A tryptophan on a short helix marks one side of this site on a sugar 3,4-ketoisomerase QdtA cupin domain-containing protein from Pseudomonadota. Beside it, strands and loops present aromatic rings, glutamates and histidines.

The target sequence, possibly a single domain, is: MVNPVGPFNAFDTFLHLGPDGTSVPLEVNESFWQDLATGGFAHLGPGRLVSTYDFSEDWTSWEQHPAGEEVVVLISGALEFVLEMGDAERKVTLDQPGHFLLVPRGIWHTANVTQKAKVLFITPGEGTGHRPRQEVTHGA

The starting design is a 75-residue helical minibinder: SEEEERRIIKLLIILIELYKLVKDSPVLKALVKSNPAFQRFVLLIIRMILSSDFSQEEKAEMIQIVIKIVEDLKQ

Modelled complex:
Amino acid sequence: MVNPVGPFNAFDTFLHLGPDGTSVPLEVNESFWQDLATGGFAHLGPGRLVSTYDFSEDWTSWEQHPAGEEVVVLISGALEFVLEMGDAERKVTLDQPGHFLLVPRGIWHTANVTQKAKVLFITPGEGTGHRPRQEVTHGA
Amino acid sequence: SEEEERRIIKLLIILIELYKLVKDSPVLKALVKSNPAFQRFVLLIIRMILSSDFSQEEKAEMIQIVIKIVEDLKQ
């Protein structure tokens, strides 16, 4: 059976990128969330996830990805990523479609949303960390 | 959307129920924590919360719940 080649829409179909160069489309529907919760994607193994979201407000958490670099691509809108680079913060503005950012392995990052943004992520998932952002309730 | 918010709540309930099932077993906790499917679940639910129309306070509270569960699974 030949797998379909598309077109796909990144907002309703995520993509698993395997380390051997395979690409597995994951249609984001009710069965997707059900399968995710029950371990249905365990056979995909390690890799990176391509996923796309709308953001209207500043993030309320930080995240980091120790398994590799994250690619963050602006589709539309504008936002500012804040990266903890040692003892300093580095701010990177994405404000033109096609702008992208490379988040280094293990670097904590968060986002401030300046215009409602559509963003595509390519994320190495293993060991991803998250922590709360204390100032979000006043900075919104 | 209201449908998206309801989905987020359902996913949080599933996470809490999974945690209740495994919290007293170091072997099961280690298996869940190291499972790529679980790692994807945590990433996706936090991204969905951040993307949602919930209030900033609600997002922070839900994310705190997820983080506390993940941290406990490491122990």
């Amino acid at each position: 059976m030949v797998n379909p080649v598309g077109p796909f829409n990144a907002f309703d179909t995520f993509l698993h990128l395997g380390p051997d160069g395979t690409s597995v489309p994951l249609e984001v529907n009710e069965s997707f969330w059900q399968d995710l919760a029950t371990g249905g994607f365990a056979h995909l193994g390690p890799g990176r996830l391509v996923s796309t979201y709308d953001f209207s407000e500043d993030w309320t958490s930080w995240e980091q990805h120790p398994a590799g670099e994250e690619v963050v691509v602006l589709i539309s809108g504008a936002l500012e990523f804040v990266l903890e680079m040692g003892d300093a913060e580095r701010k990177v503005t994405l404000d033109q479609p096609g702008h992208f950012l490379l988040v280094p392995r293990g670097i904590w990052h968060t986002a401030n949303v300046t215009q409602k943004a559509k963003v595509l992520f390519i994320t190495p998932g293993e060991g991803t960390g998250h922590r709360p952002r204390q100032e979000v309730t006043h900075g919104a | 959307s209201e449908e998206e918010e309801r989905r987020i709540i359902k996913l949080l309930i599933i996470l809490i129920e999974l945690y209740k099932l495994v919290k007293d077993s170091p072997v099961l906790k280690a298996l869940v924590k190291s499972n790529p499917a679980f790692q994807r679940f945590v990433l996706l639910i936090i991204r969905m919360i951040l993307s949602s129309d919930f209030s900033q306070e609600e997002k922070a509270e839900m994310i705190q719940i997820v983080i506390k569960i993940v941290e406990d699974l490491k122990q």

Every complex here is a computed model, and every outcome is a prediction rather than a measurement.

The binder's third helix supplies most of the starting interface. Its Phe41, Leu44 and Met48 meet a hydrophobic patch around target Trp33 and Leu36, while its Arg47 pairs with target Glu63 and Glu70. The first and fourth helices cover the flanks. Each candidate makes replacements in the best binder so far, called the reference, and is compared with it.

## Candidate 1

Leucine in place of Val42, with tyrosines in place of Ser51 and Gln56, is predicted to be neutral. The binder shifts pose, and none of the new side chains holds a steady contact. Hydrogen bonds to the backbone of target Asp54 and Asp58 disappear, so the contacts leave the tie unexplained.

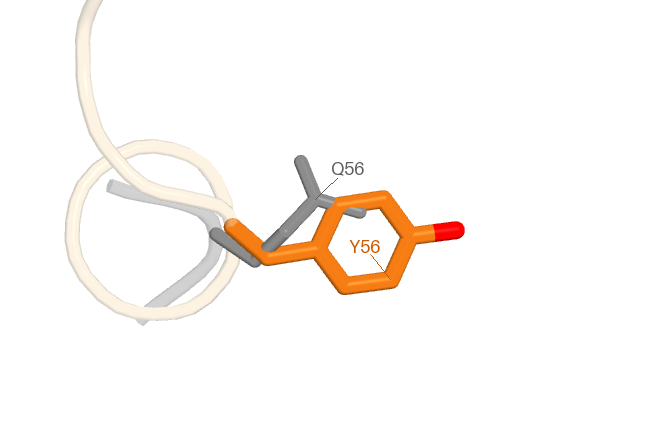
Tyrosine (orange) in place of Gln56 (gray), with the old binder laid onto the new pose and no target residue (blue elsewhere) near enough to draw. Dashes in these pictures mark polar contacts in a single prediction; the description keeps to bonds found in a majority of the models.

## Candidate 2

Methionine in place of Gln39, alanine in place of Val42 and phenylalanine in place of Met48 are predicted to be neutral. The new ring keeps target Trp33 and adds Phe14 and Tyr53, while position 39 trades target Glu126 for Thr128. Broader aromatic packing brings no net gain here.

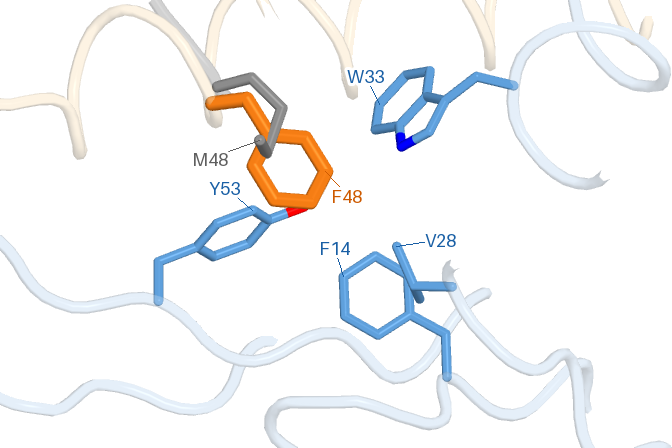
Phenylalanine in place of Met48, with target Phe14, Trp33 and Tyr53.

## Candidate 3

With isoleucine in place of Ala37, asparagine in place of Ile46 and phenylalanine in place of Gln64, the prediction is neutral. Isoleucine reaches target Ala42 and asparagine hydrogen-bonds to target His130, but phenylalanine only grazes target Pro132. Small gains and losses may cancel.

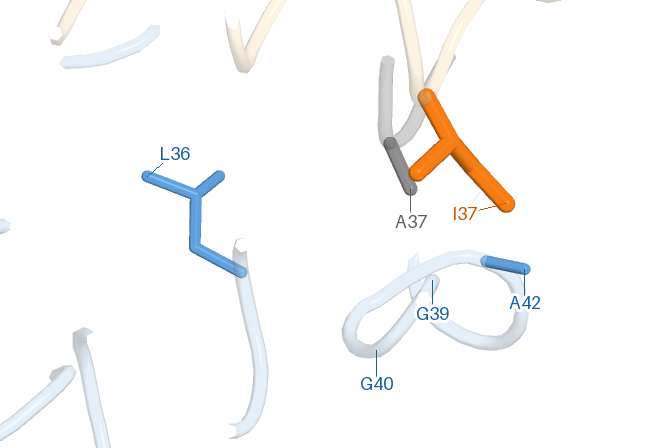
Isoleucine in place of Ala37, with target Gly39 and Ala42.

## Candidate 4

Glutamine in place of Phe41, tyrosine in place of Arg47 and leucine in place of Met48 are predicted to be deleterious. The pose changes, taking binder positions 41 and 48 off the hydrophobic patch. Tyrosine finds target His16 but cannot reproduce arginine's salt bridges, a plausible part of the cost.

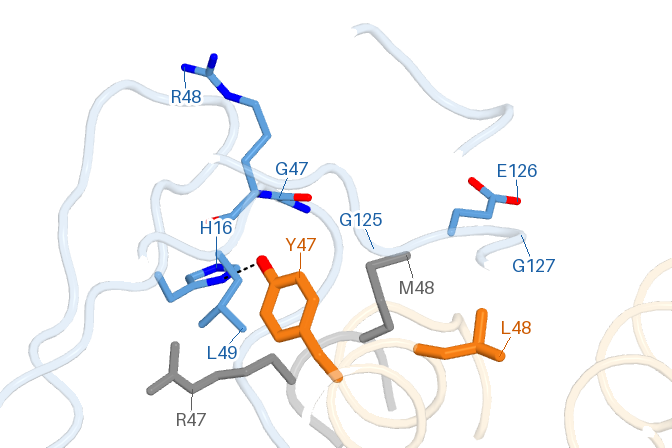
Tyrosine in place of Arg47 and leucine in place of Met48, old binder overlaid on the new pose, with target His16 and Glu126.

## Candidate 5

Next come threonines in place of Leu44 and Ile46 and methionine in place of Ile67, a set predicted to be deleterious. Binder Leu44 touches target Phe14, Phe32, Leu36 and Leu49, whereas the shorter threonine meets only Trp33. The other two positions keep their partners, so lost packing may contribute.

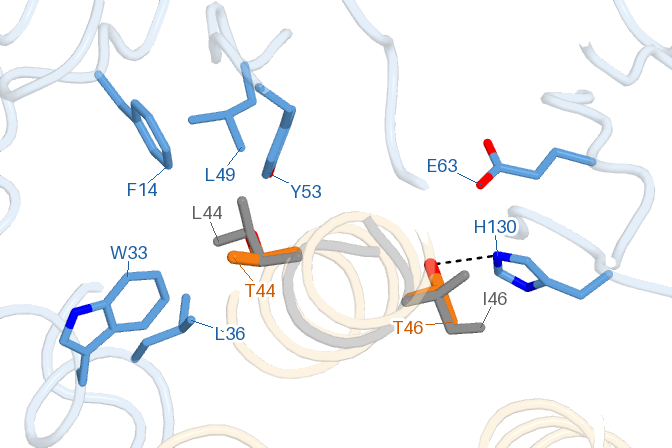
Threonines in place of Leu44 and Ile46, with target Phe14, Trp33 and His130.

## Candidate 6

Methionine in place of Arg40, plus leucines in place of Ser51 and Ile67, is predicted to be strongly deleterious. Positions 40 and 51 give up hydrogen bonds to the target backbone at Phe41, Gly45 and Asp54. Yet all three new side chains find packing partners, and the contacts do not explain so large a drop.

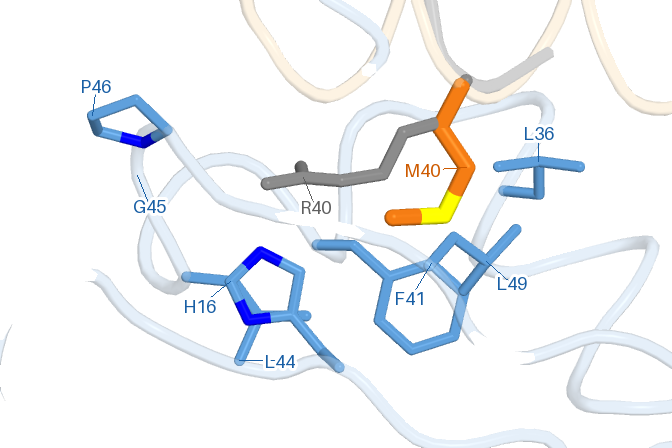
Methionine in place of Arg40, with target Leu36, Phe41, Gly45 and Leu49.

## Candidate 7

Phenylalanine in place of Ala37, tyrosine in place of Gln39 and alanine in place of Ser51 are predicted to be beneficial, making this the reference. Where binder Ala37 touches target Gly39, the ring reaches target Phe41, Ala42 and Leu44. Tyrosine adds target Gly127, and binder Arg40 switches its hydrogen bonding to target His16. The added packing may outweigh the backbone hydrogen bond lost with serine.

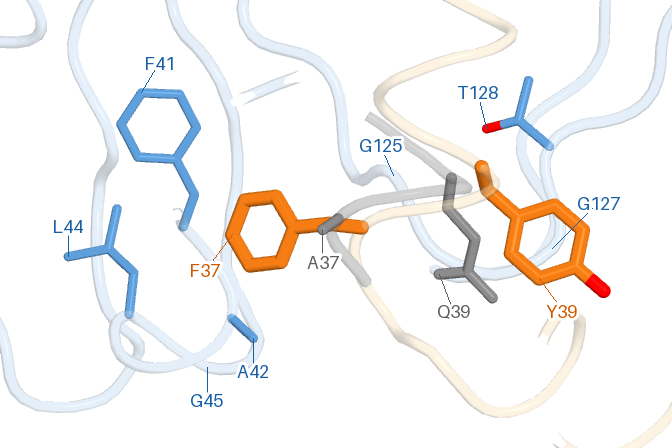
Phenylalanine in place of Ala37 and tyrosine in place of Gln39, with target Phe41, Ala42, Leu44 and Gly127.

## Candidate 8

For alanines in place of Leu11 and Ile14 and leucine in place of Phe41, the predicted effect is neutral. All three smaller side chains touch target Trp33, and leucine retains target Leu36 and Ala37. This target helix seems to accept hydrophobic partners of several sizes.

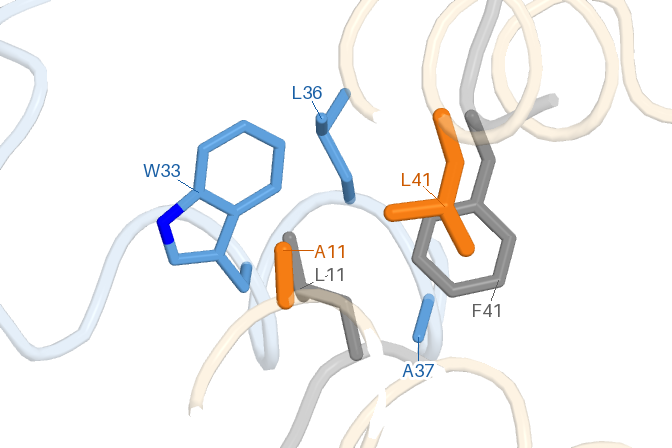
Leucine in place of Phe41 and alanine in place of Leu11, with target Trp33, Leu36 and Ala37.

## Candidate 9

Histidine in place of Pro36, valine in place of Phe37 and serine in place of Arg47 are predicted to be strongly deleterious. The binder can no longer be placed reliably. Serine lacks the reach and charge to pair with target Glu63 and Glu70, though losing the ring at position 37 could also matter.

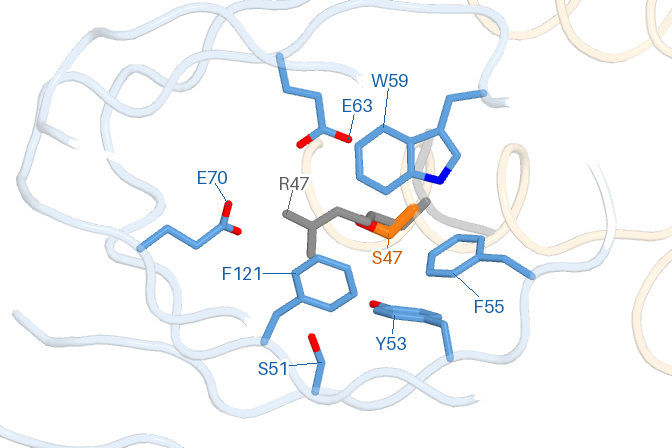
Serine in place of Arg47, with target Tyr53, Glu63, Glu70 and Phe121.

## Candidate 10

This candidate has arginine in place of Leu43, lysine in place of Leu44 and phenylalanine in place of Gln56, and is predicted to be neutral. The binder settles differently, with lysine exchanging hydrophobic packing for a salt bridge to target Glu30. The other two lose steady contact, so the tie says little about the original pose.

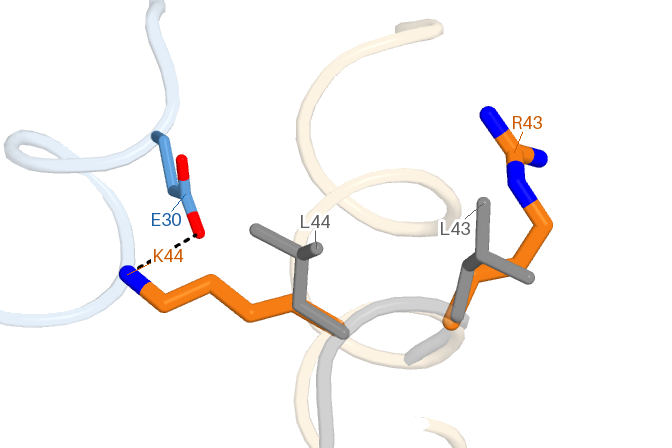
Lysine in place of Leu44 and arginine in place of Leu43, old binder overlaid on the new pose, with target Glu30.

## Candidate 11

Valine in place of Leu11, serine in place of Phe41 and methionine in place of Gln56 give a neutral prediction. Valine keeps target Trp33, and serine hydrogen-bonds to the backbone of target Leu36, perhaps offsetting the missing ring. Methionine swaps a hydrogen bond to target Asp58 for packing along that loop.

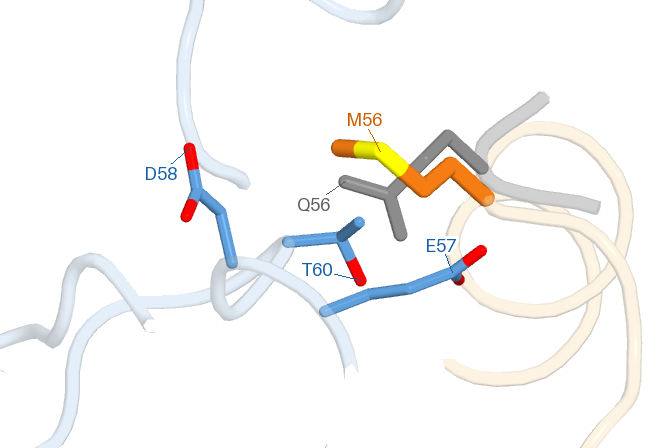
Methionine in place of Gln56, with target Glu57, Asp58 and Thr60.

## Candidate 12

Threonine in place of Arg40, asparagine in place of Ile46 and tyrosine in place of Gln56 are together predicted to be neutral. Hydrogen bonds to target His16 and Asp58 go, while asparagine makes one to target His130. Threonine against target Leu36 and tyrosine against Asp58 and Thr60 may make up the difference.

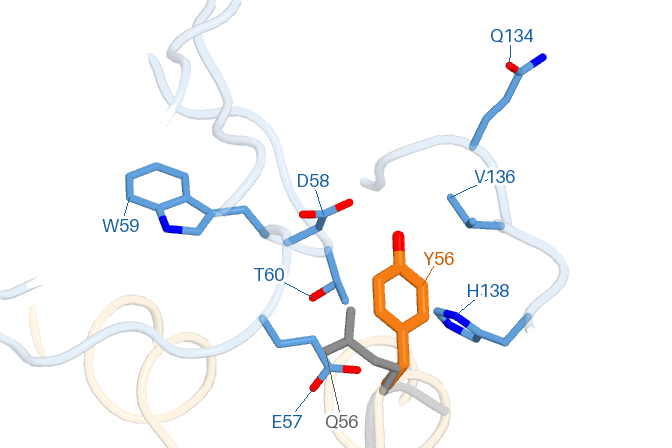
Tyrosine in place of Gln56, with target Asp58 and Thr60.

## Candidate 13

Putting phenylalanine in place of Ile14, asparagine in place of Arg40 and glutamate in place of Leu43 is predicted to be neutral. The first two retain target Ala37 and Leu49, respectively. Glutamate gives up packing with target Thr123 and approaches Glu63 and Glu70; the contacts do not show why this likely repulsion is tolerated.

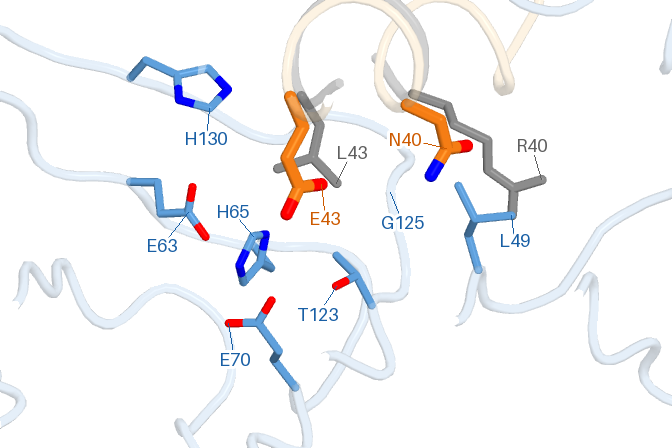
Glutamate in place of Leu43 and asparagine in place of Arg40, with target Leu49, Glu63 and Glu70.

## Candidate 14

Isoleucine in place of Leu11, histidine in place of Ser34 and glutamate in place of Pro36 are predicted to be beneficial, and all enter the reference. Proline rests against target Glu126, whereas glutamate meets Pro46 and Gly125 and hydrogen-bonds to the target backbone at Gly47. That bond may help, since isoleucine simply keeps target Trp33 and histidine, on the second helix, only brushes target Glu126.

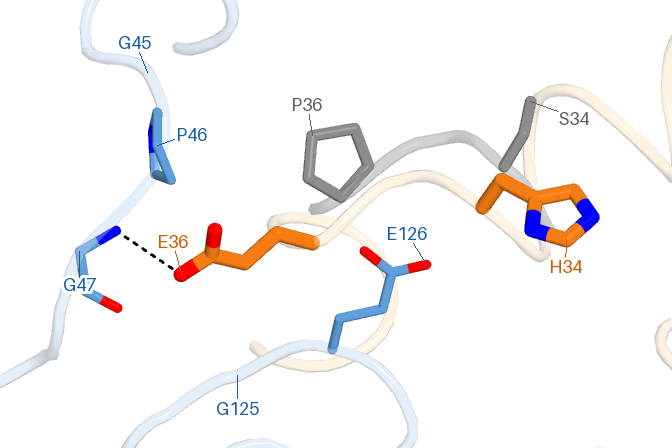
Glutamate in place of Pro36 and histidine in place of Ser34, with target Pro46, Gly47 and Glu126.

## Candidate 15

With phenylalanines in place of Ile14 and Leu43 and arginine in place of Lys33, the predicted result is neutral. The rings settle against target Gln34 and Ala37 and against target Leu49, Thr123 and Gly125, respectively, while arginine finds no lasting partner. Extra bulk apparently offers little here.

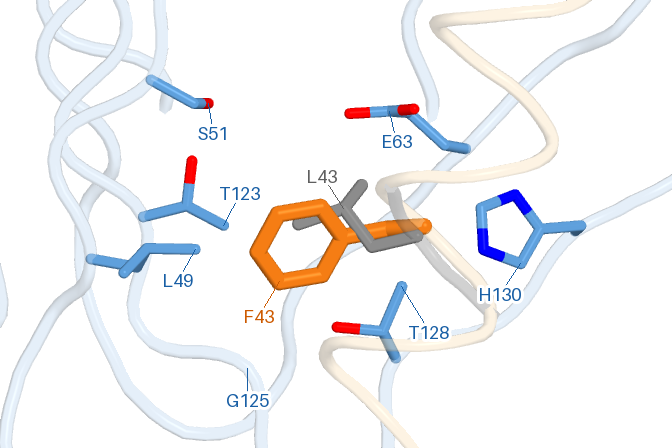
Phenylalanine in place of Leu43, with target Leu49, Thr123 and Gly125.

## Candidate 16

Asparagine in place of Leu43, tryptophan in place of Arg47 and leucine in place of Ile67 are predicted to be strongly deleterious. No dependable arrangement of the complex emerges. Bulky, uncharged tryptophan cannot supply the salt bridges to target Glu63 and Glu70, making it the likeliest cause, though it is not tested alone.

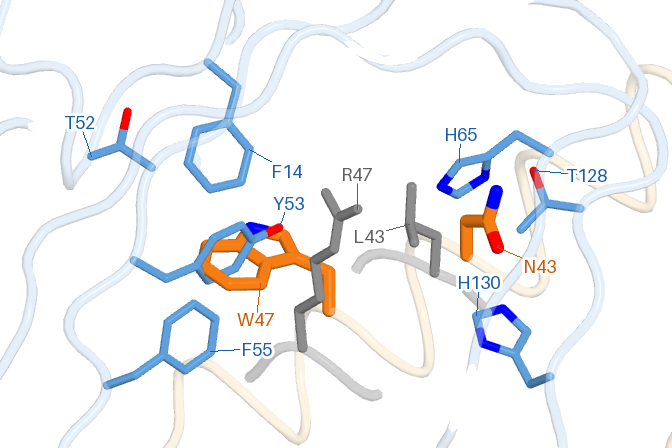
Tryptophan in place of Arg47 and asparagine in place of Leu43, overlaid on the earlier pose, with target Tyr53, Phe55 and His130.

## Candidate 17

Lysine in place of Tyr39, methionine in place of Phe41 and arginine in place of Ala51 make a candidate predicted to be deleterious. Arginine gains a salt bridge to target Asp54, but lysine only skims the target's Glu126 loop and methionine loses target Trp33. Binder Glu36 also loses its bond to target Gly47. Together these losses may outweigh the new charge pair.

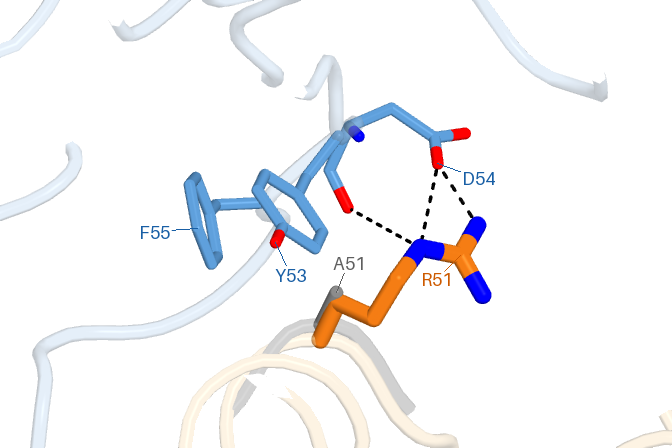
Arginine in place of Ala51, with target Tyr53, Asp54 and Phe55.

## Candidate 18

Leucine in place of Arg40, aspartate in place of Leu43 and asparagine in place of Leu44 are predicted to be beneficial, giving a new reference. Leucine drops the bond to target His16 and lies against target Leu49 and Gly125. Aspartate hydrogen-bonds to target His130, and asparagine trades much of the old hydrophobic packing for hydrogen bonds with target Tyr53. These polar pairings may repay the cost of bringing aspartate near target Glu63 and Glu70.

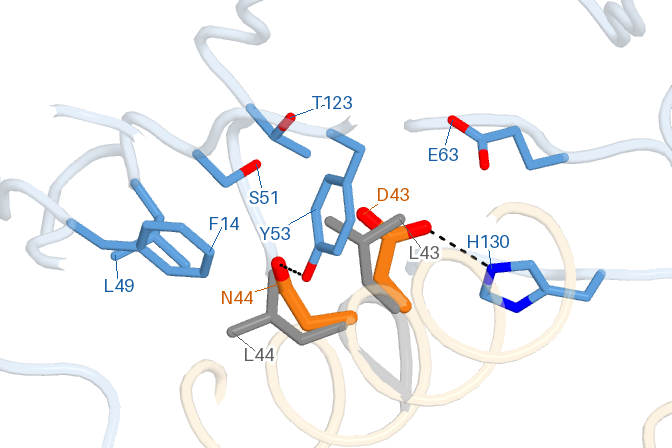
Asparagine in place of Leu44 and aspartate in place of Leu43, with target Tyr53, Glu63 and His130.

## Candidate 19

Phenylalanine in place of Tyr39, valine in place of Asn44 and glycine in place of Ala51 are predicted to be deleterious. Phenylalanine keeps tyrosine's loop contacts. Valine touches target Phe14 and Trp33 but forfeits the hydrogen bonds to Tyr53, while glycine scarcely reaches target Phe55 and may loosen the binder's helix. Either of these two could account for the decline.

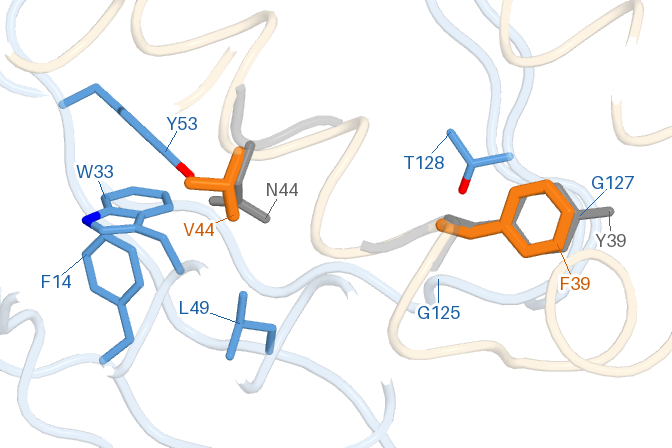
Phenylalanine in place of Tyr39 and valine in place of Asn44, with target Phe14, Trp33, Tyr53 and Gly127.

## What the predictions favor

Candidate 18 is the best overall, combining its replacements with those of candidates 7 and 14. It is predicted to be far better than the start, with a confidently modeled interface.

Its sequence is: SEEEERRIIKILIILIELYKLVKDSPVLKALVKHNEFFYLFVDNIIRMILASDFSQEEKAEMIQIVIKIVEDLKQ

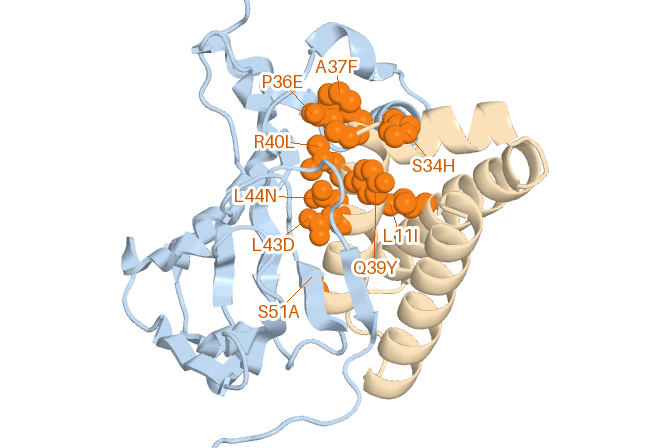
The final complex, with the target pale blue, the binder pale orange and side chains that differ from the start as orange spheres.

Because replacements always come in groups, each preference is an inference. The predictions favor an interface carried by the binder's third helix, with Arg47 lying against target Tyr53 and Phe121 and pairing with Glu63 and Glu70. Around it, they favor hydrogen-bonding side chains: glutamate at 36 for the backbone of target Gly47, aspartate at 43 for target His130 and asparagine at 44 for target Tyr53.

For packing, they favor aromatic rings at binder positions 37 and 39, facing target Phe41 and the Glu126 loop, with leucine at 40 and alanine at 51. On the flanks, binder positions 11 and 14 accept various hydrophobic residues, position 56 is permissive, and Ile67 covers target His130 through Pro132.

The predictions argue most clearly against replacing binder Arg47, since every candidate that does so is predicted to be deleterious. With less certainty, they also discourage replacing binder Ile67, removing the rings at 37 and 39, or putting leucine, arginine or glycine at 51.